Minibinder design against a Butyrivibrio DUF4276 family protein

The target is a DUF4276 family protein from Butyrivibrio.

Target sequence: MEIAVTGEGKTDYGMREYGCPTWKWGPIATYIRKVADKNDVSISLTPISREDISKIKIQRSMGSGLCGHGIPARKFTILMKLKGYDKGIFYCDADRESGAENTEVQARKRFEKVYKEVEDGLNVEGINAIPMIALRMIEAWIMGDKKAIEEALDIIIPDKLYPTNPELLWGDVHDPKSNYPKNYLTRMIASCDKRYKNYSTSMDDFCNIAEVTDIDTLRDTCRISFGKFCDDFDAL

Starting binder sequence: NIEEMWKKIMKLLAKFEEAIAKGDTKEAKKIADELEDETDKLYDEIKKQGLLDKESMDFLEYIELKLASFRLNYN

Backbone model:
């Protein structure tokens, strides 16, 4: 099964390496591969860049009724057709509405809004593409399996420091002490081992963590977002 | 009137493909802009008359894919 994939940035879906024509995948490729392996499906992933998506101008016939993430999702389907892909995965974060911590009701509402936007954009005849939406950011999925972080970074994280529900983490990005998912993850790791005193997140660490993540644990922990992706993948 | 709009778009598409074949990028960009305008007008008129169907949407999609391919290579 050949699948076109796009994402929002280098820490989720990857980047082109400097001076190299090849694509360096981020952690979402590892997550997709693990879900496919669980379903006994052989896959091949091909990136469609947001740079190429940005070059597409949508006319009213293709863009009418779309809003938010639905517009880049529709552009993704156009590129899929041009490149000959009938199967795709559209990754994005459900990360808007910065501020205080969310309740489960607010987090679920945000996920459902973004999911509907993307689903509407992907609804094109001849295209079988699904949303892959992190609630609220990829860091929530990274924190979906405590043992995976511990193994990949060779640390022990006390249970009291670990988030009960990563999908509910949200806060002020500019406050290092807030529950903004990247800030939380950074602070948690830095507090567990002096080797990581000045820790900052990286795509390489996220890929290493994803590589050892138990996909069933992630699905159960991040049930709203990753669970929905797994359900949609089963029908792909 | 819709039929006349379709004919105009087909003529523009032929000129567009000719300009691309000649490597005349300036002319191709000009015609691409005209195609965008005329296909939006066609869509609006078909929708206004309640005549949207698979054939018309396939035609509009075909034009949009041609334009997208051009924009991807010559933006």
């Amino acid at each position: 099964m050949e699948i076109a994939v796009t994402g929002e940035g280098k820490t989720d879906y990857g980047m082109r390496e400097y001076g190299c024509p090849t694509w360096k995948w981020g952690p979402i490729a590892t997550y997709i591969r693990k879900v496919a392996d669980k379903n006994d499906v052989s896959i091949s992933l091909t990136p469609i860049s947001r740079e190429d998506i940005s070059k597409i101008k949508i006319q009213r016939s293709m863009g009418s009724g779309l809003c938010g993430h639905g517009i880049p999702a529709r552009k993704f389907t156009i590129l899929m057709k041009l490149k000959g892909y009938d199967k795709g995965i559209f990754y994005c974060d459900a990360d808007r509405e910065s501020g205080a911590e969310n309740t489960e009701v607010q987090a679920r509402k945000r996920f459902e809004k973004v999911y509907k936007e993307v689903e509407d954009g992907l609804n094109v005849e001849g295209i079988n593409a699904i949303p892959m939406i992190a609630l609220r950011m990829i860091e929530a999925w990274i924190m979906g399996d405590k043992k995976a972080i511990e193994e990949a970074l060779d640390i022990i994280i006390p249970d009291k420091l670990y988030p009960t529900n990563p999908e509910l983490l949200w806060g002020d990005v500019h406050d290092p002490k807030s529950n903004y998912p990247k800030n939380y993850l950074t602070r948690m790791i830095a507090s567990c081992d002096k080797r990581y005193k000045n820790y900052s997140t990286s795509m390489d660490d996220f890929c290493n963590i994803a590589e050892v993540t138990d996909i069933d644990t992630l699905r159960d922990t991040c049930r709203i977002s990753f669970g929905k992706f797994c359900d949609d993948f089963d029908a792909l | 009137n819709i039929e006349e709009m379709w004919k105009k778009i087909m003529k523009l598409l032929a000129k567009f493909e000719e300009a691309i074949a000649k490597g005349d990028t300036k002319e191709a960009k000009k015609i691409a802009d005209e195609l965008e305008d005329e296909t939006d007008k066609l869509y609006d008129e078909i929708k206004k008359q309640g005549l949207l169907d698979k054939e018309s949407m396939d035609f509009l999609e075909y034009i949009e894919l041609k334009l997208a391919s051009f924009r991807l290579n010559y933006n």

All structures and binding outcomes here are computed predictions, not measurements.

The first mutant is E64Q. Glu64, in the binder's third helix, hydrogen bonds to target Ser61 and the backbone of Gln59, and rests against Gln59 and Met62. The mutant is expected to be a much stronger binder and becomes the parent sequence. Gln64 gives up the Ser61 bond but bonds to the backbones of both Lys57 and Gln59, and it lies against Ile58, Gln59, Met62 and Ile78. A neutral amide can donate as well as accept hydrogen bonds, and is easier to bury than a carboxylate, which probably suits this mix of loop backbone and nonpolar side chains.

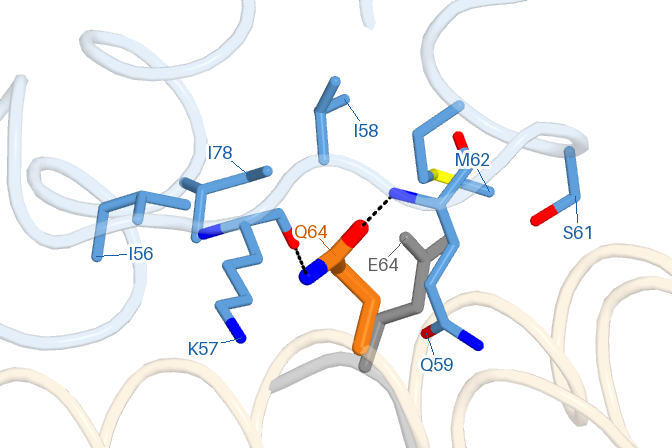
E64Q beside target Lys57, Ile58, Gln59, Met62 and Ile78, with the old side chain in gray, the new one in orange and target residues in blue. In every panel, a dashed line is a polar contact in that particular model; a bond that most other predictions lack is treated as absent in the text.

L72F changes a leucine near the end of the third helix that touches target Asp52 and Leu79. The expected result is a weaker binder, so Leu72 stays. Phe72 keeps both neighbors and reaches Lys55, but binder Ala68 loses touch with target Ile56, and binder Ser69 with target Leu82. The rigid ring may be too bulky to let this end of the helix settle.

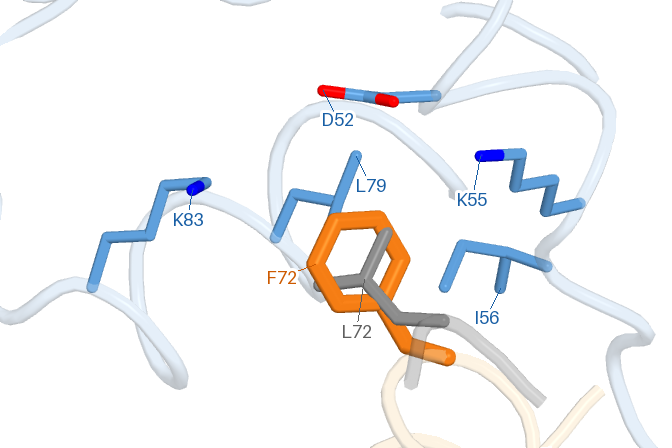
L72F with target Asp52, Lys55, Ile56, Leu79 and Lys83.

In L65V, the residue replaced is a third-helix leucine resting on target Leu82. This mutant is expected to bind more weakly than the parent sequence and is dropped. Val65 still meets Leu82, although binder Gln64 no longer touches target Ile58. Valine is shorter and less favorable in a helix, and either property could loosen the fit next to Gln64.

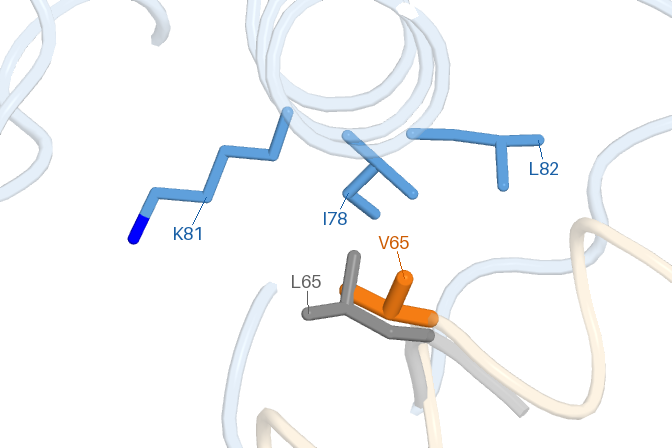
L65V with target Ile78, Lys81 and Leu82.

Q64E+L72M alters two positions in the third helix. Gln64 bonds to the backbone of target Lys57 and Gln59 among nonpolar neighbors, while Leu72 touches target Asp52 and Leu79. The pair is expected to make a far weaker binder, and neither change is kept. Glu64 returns to its original contacts, losing the Lys57 bond and the packing against Ile58 and Ile78. Met72 adds contacts with Lys55 and Ile56. Since E64Q alone helped so much, its reversal is the likely main cause, and the effect of methionine cannot be separated out.

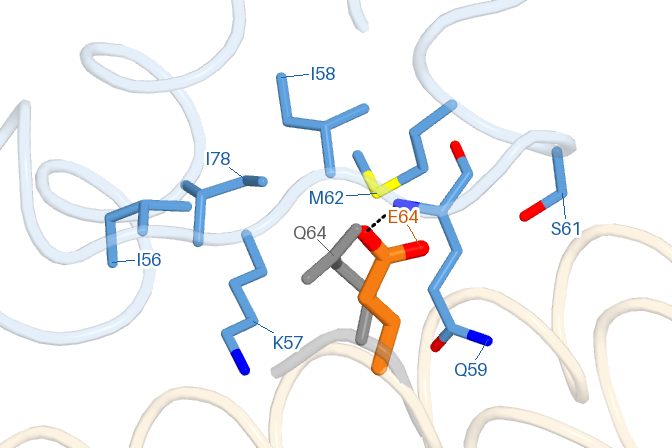
Q64E with target Lys57, Ile58, Gln59, Ser61, Met62 and Ile78.

T39Y+D40Q falls in the binder's second helix. Thr39 hydrogen bonds to target Gln59, and Asp40 holds target Arg60 through a salt bridge, a backbone hydrogen bond and packing. A much weaker binder is expected, and the parent sequence stands. Tyr39 lies against Gln59 and Ser61 and bonds to Ser61. Gln40 bonds to Gln59 and the Arg60 backbone but cannot form the salt bridge. Binder Met57 and Leu60 also lose contact with target Ser61. The missing charge, crowding by the ring, or both could be responsible.

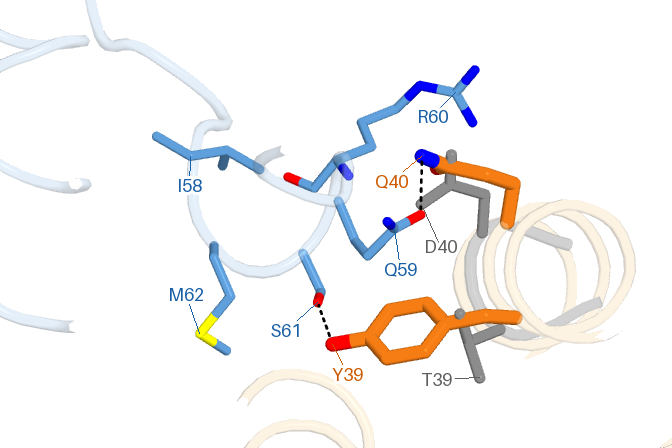
T39Y+D40Q with target Gln59, Arg60 and Ser61.

T39H changes only the threonine that bonds to target Gln59. The mutant is expected to bind about as well as the parent sequence, which keeps Thr39. His39 leans on Gln59 without the hydrogen bond, suggesting that the bond is dispensable or that packing makes up for it.

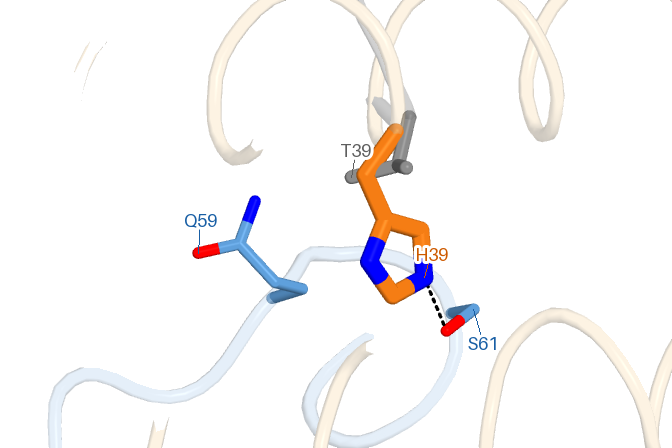
T39H with target Gln59 and Ser61.

Y43R replaces a second-helix tyrosine that lies across target Arg60, Ser61 and Ser64. Here the expectation is a far weaker binder, and Tyr43 is retained. Arg43 touches Ser61 and Met62 in a shifted pose. Binder Asp40 picks up bonds to target Ser61, but the salt bridge from binder Lys54 to target Glu125 disappears. A flexible, positive side chain is probably a poor substitute for a flat ring so close to the target's own Arg60.

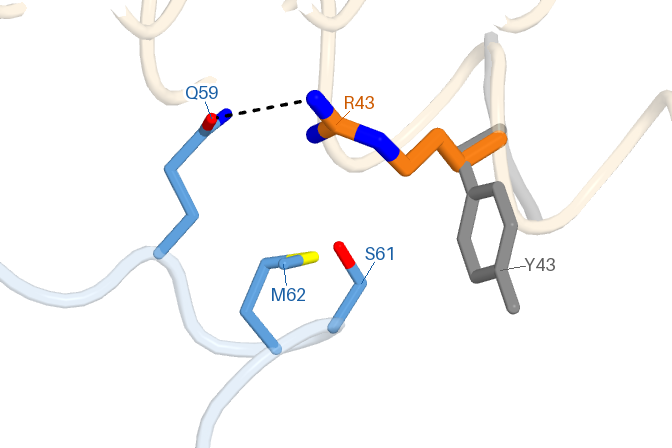
Y43R with target Gln59, Ser61 and Met62, the old binder laid onto the new pose.

D44E lengthens the second-helix acid that sits against target Arg60 and forms a salt bridge with it. Expected binding is essentially unchanged, and the change is not adopted. Glu44 makes the same contacts, so the flexible arginine seems able to meet an acid of either length.

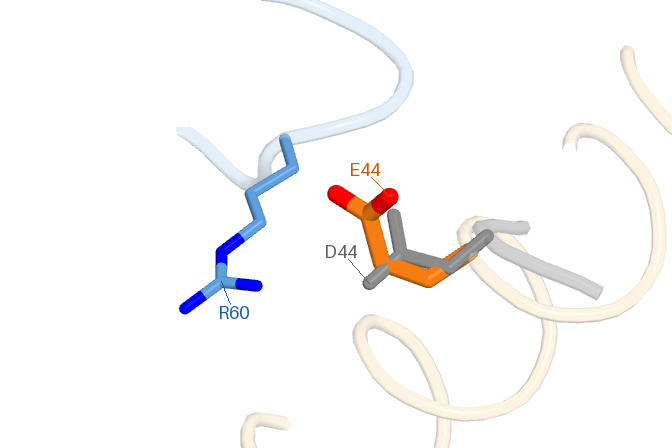
D44E with target Arg60.

A68I concerns a third-helix alanine in contact with target Ile56. The mutant is expected to be a weaker binder, leaving Ala68 in place. Ile68 reaches Ile78 as well as Ile56, yet binder Asp40 loses its bond to the target Arg60 backbone, and binder Leu60 parts from target Ser61. The branched side chain may act as a wedge, gaining a local contact while disturbing the fit farther away.

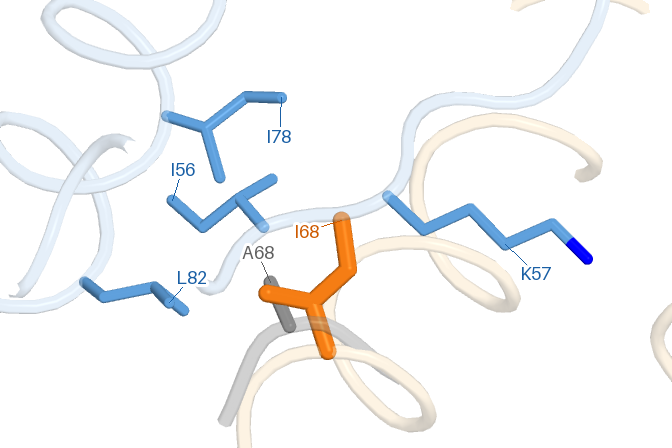
A68I with target Ile56, Lys57, Ile78 and Leu82.

Y43W+A68I enlarges both Tyr43, which touches target Arg60, Ser61 and Ser64, and Ala68, which touches target Ile56. Together they are expected to give a much weaker binder and are discarded. Trp43 keeps Arg60 and Ser61 but misses Ser64. Ile68 again reaches Ile78, with the same losses elsewhere as before. The drop exceeds that of A68I alone, so tryptophan probably adds a cost of its own, at least in this pairing.

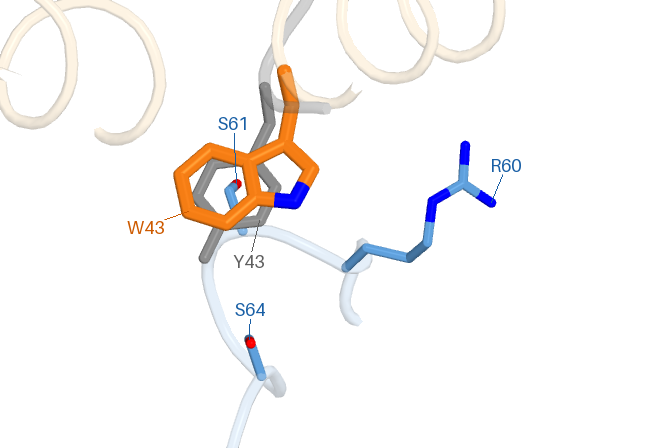
Y43W with target Arg60, Ser61 and Ser64.

L35Y+D40Y puts two tyrosines into the second helix. Leu35 only grazes target Gln59, whereas Asp40 is a salt-bridge and hydrogen-bond partner of target Arg60. This mutant is expected to be far weaker as a binder and is set aside. The prediction does not settle on a reliable complex, so no new contacts can be described. Losing the acid and adding two large rings are both plausible causes.

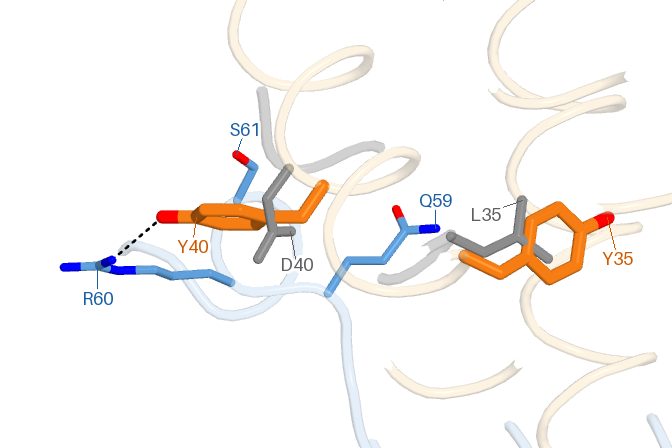
L35Y+D40Y with target Gln59, Arg60 and Ser61.

Y43L+L65R changes the tyrosine over target Arg60, Ser61 and Ser64 along with the leucine on target Leu82. The outcome is an expected binder much weaker than the parent sequence, which remains as it is. The binder's placement is too uncertain to read contacts from. Leucine lacks the broad face of tyrosine, and arginine would bring a positive charge near target Lys81 and nonpolar Leu82, but neither change is tested alone.

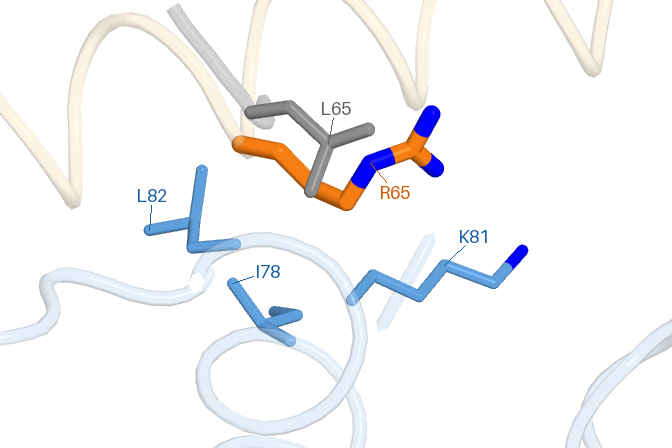
L65R with target Ile78, Lys81 and Leu82, the mutant laid onto the earlier design's pose.

E36I+R71L replaces two charged residues that touch target Lys57. Glu36 does so from the second helix, and Arg71 from the third, where it brings two positive charges together. The mutant is expected to be a stronger binder, and both changes join Gln64 in the parent sequence. Ile36 rests on Lys57, and Leu71 on both Lys57 and Ile56. The backbone of binder Leu60 gains a bond to target Gln59, while Thr39 trades its Gln59 bond for packing and Tyr43 keeps only Ser61. Relief of charge repulsion and nonpolar cover for the lysine's carbon chain are likely reasons, though the credit cannot be divided between the changes.

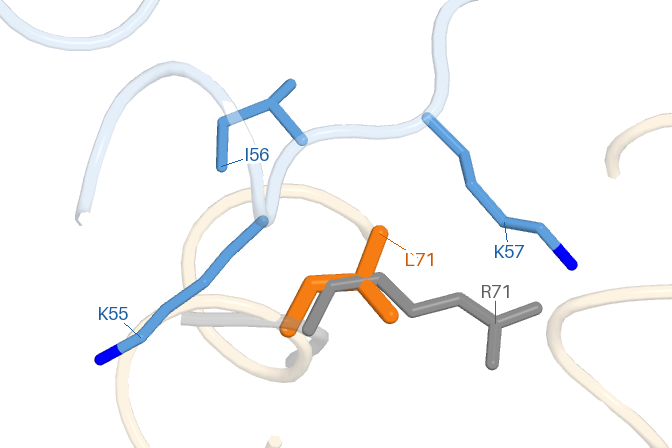
R71L with target Lys55, Ile56 and Lys57.

L72V shortens Leu72, which in the current parent sequence touches only target Asp52. The mutant is expected to be neither a stronger nor a weaker binder to any clear degree, and leucine stays. Val72 keeps the Asp52 contact. Binder Ala68 leaves target Ile56, while binder Glu61 gains target Met62. This position appears to accept a smaller side chain more readily than an aromatic ring.

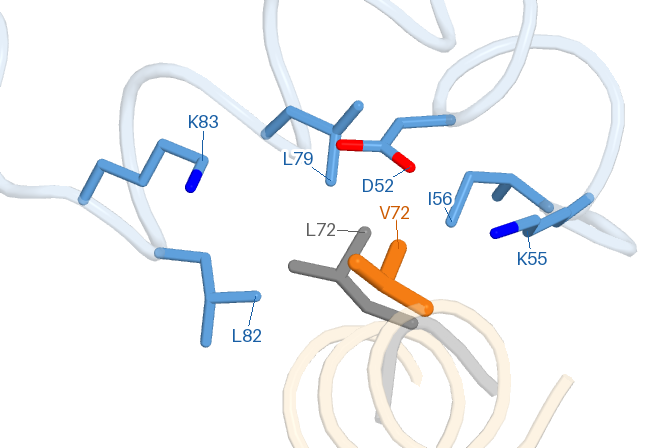
L72V with target Asp52, Lys55, Ile56 and Leu79.

I20V trims an isoleucine in the binder's first helix that has no consistent contact with the target. An about equally strong binder is expected, and the parent sequence is unchanged. Val20 also stays clear of the interface, which probably explains the lack of effect.

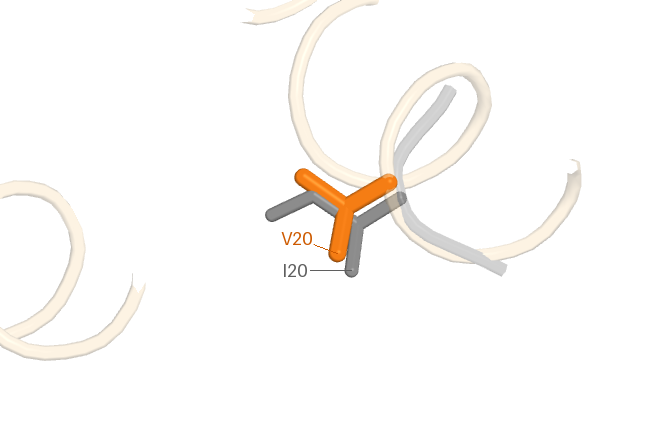
I20V, with no target residue close enough to be drawn.

The best design overall is E36I+E64Q+R71L. It is expected to be a much stronger binder than the starting design, and its interface is predicted with confidence.

Final binder sequence: NIEEMWKKIMKLLAKFEEAIAKGDTKEAKKIADELIDETDKLYDEIKKQGLLDKESMDFLEYIQLKLASFLLNYN

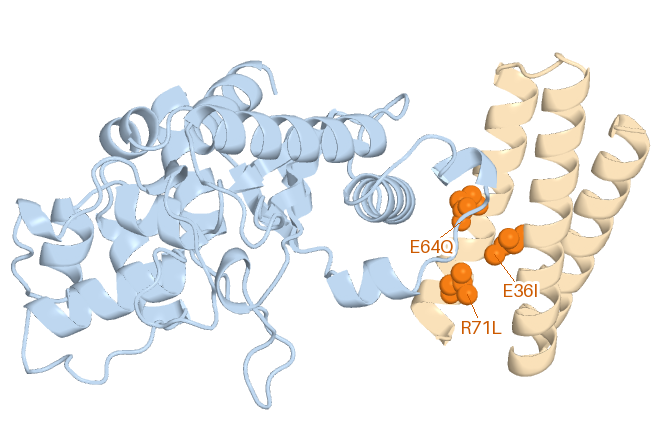
The final complex, with the target in pale blue, the binder in pale orange and the changed side chains Ile36, Gln64 and Leu71 as orange spheres.

The predictions favor a binder whose second and third helices grip the target from Ile56 to Met62. The clearest preference is for glutamine over glutamate at binder position 64, where it bonds to the backbone of target Lys57 and Gln59 and packs against Ile58, Met62 and Ile78. Nonpolar Ile36 and Leu71 are favored as a pair around target Lys57. Binder Asp40 and an acid of either length at 44 pair with target Arg60. Both mutants lacking Asp40 fare far worse, although each carries a second change. The final model also has salt bridges from binder Asp33, Lys54 and Glu61 to target Lys57, Glu125 and Lys81, respectively, none of them tested directly.

Elsewhere in the binder, the predictions favor tyrosine at 43, leucine at 65, a small alanine at 68, and leucine or valine at 72, while 39 tolerates threonine or histidine. They argue against positive charge at 43, valine at 65, and extra bulk such as isoleucine at 68 or phenylalanine at 72, where new local contacts come with losses in other parts of the interface.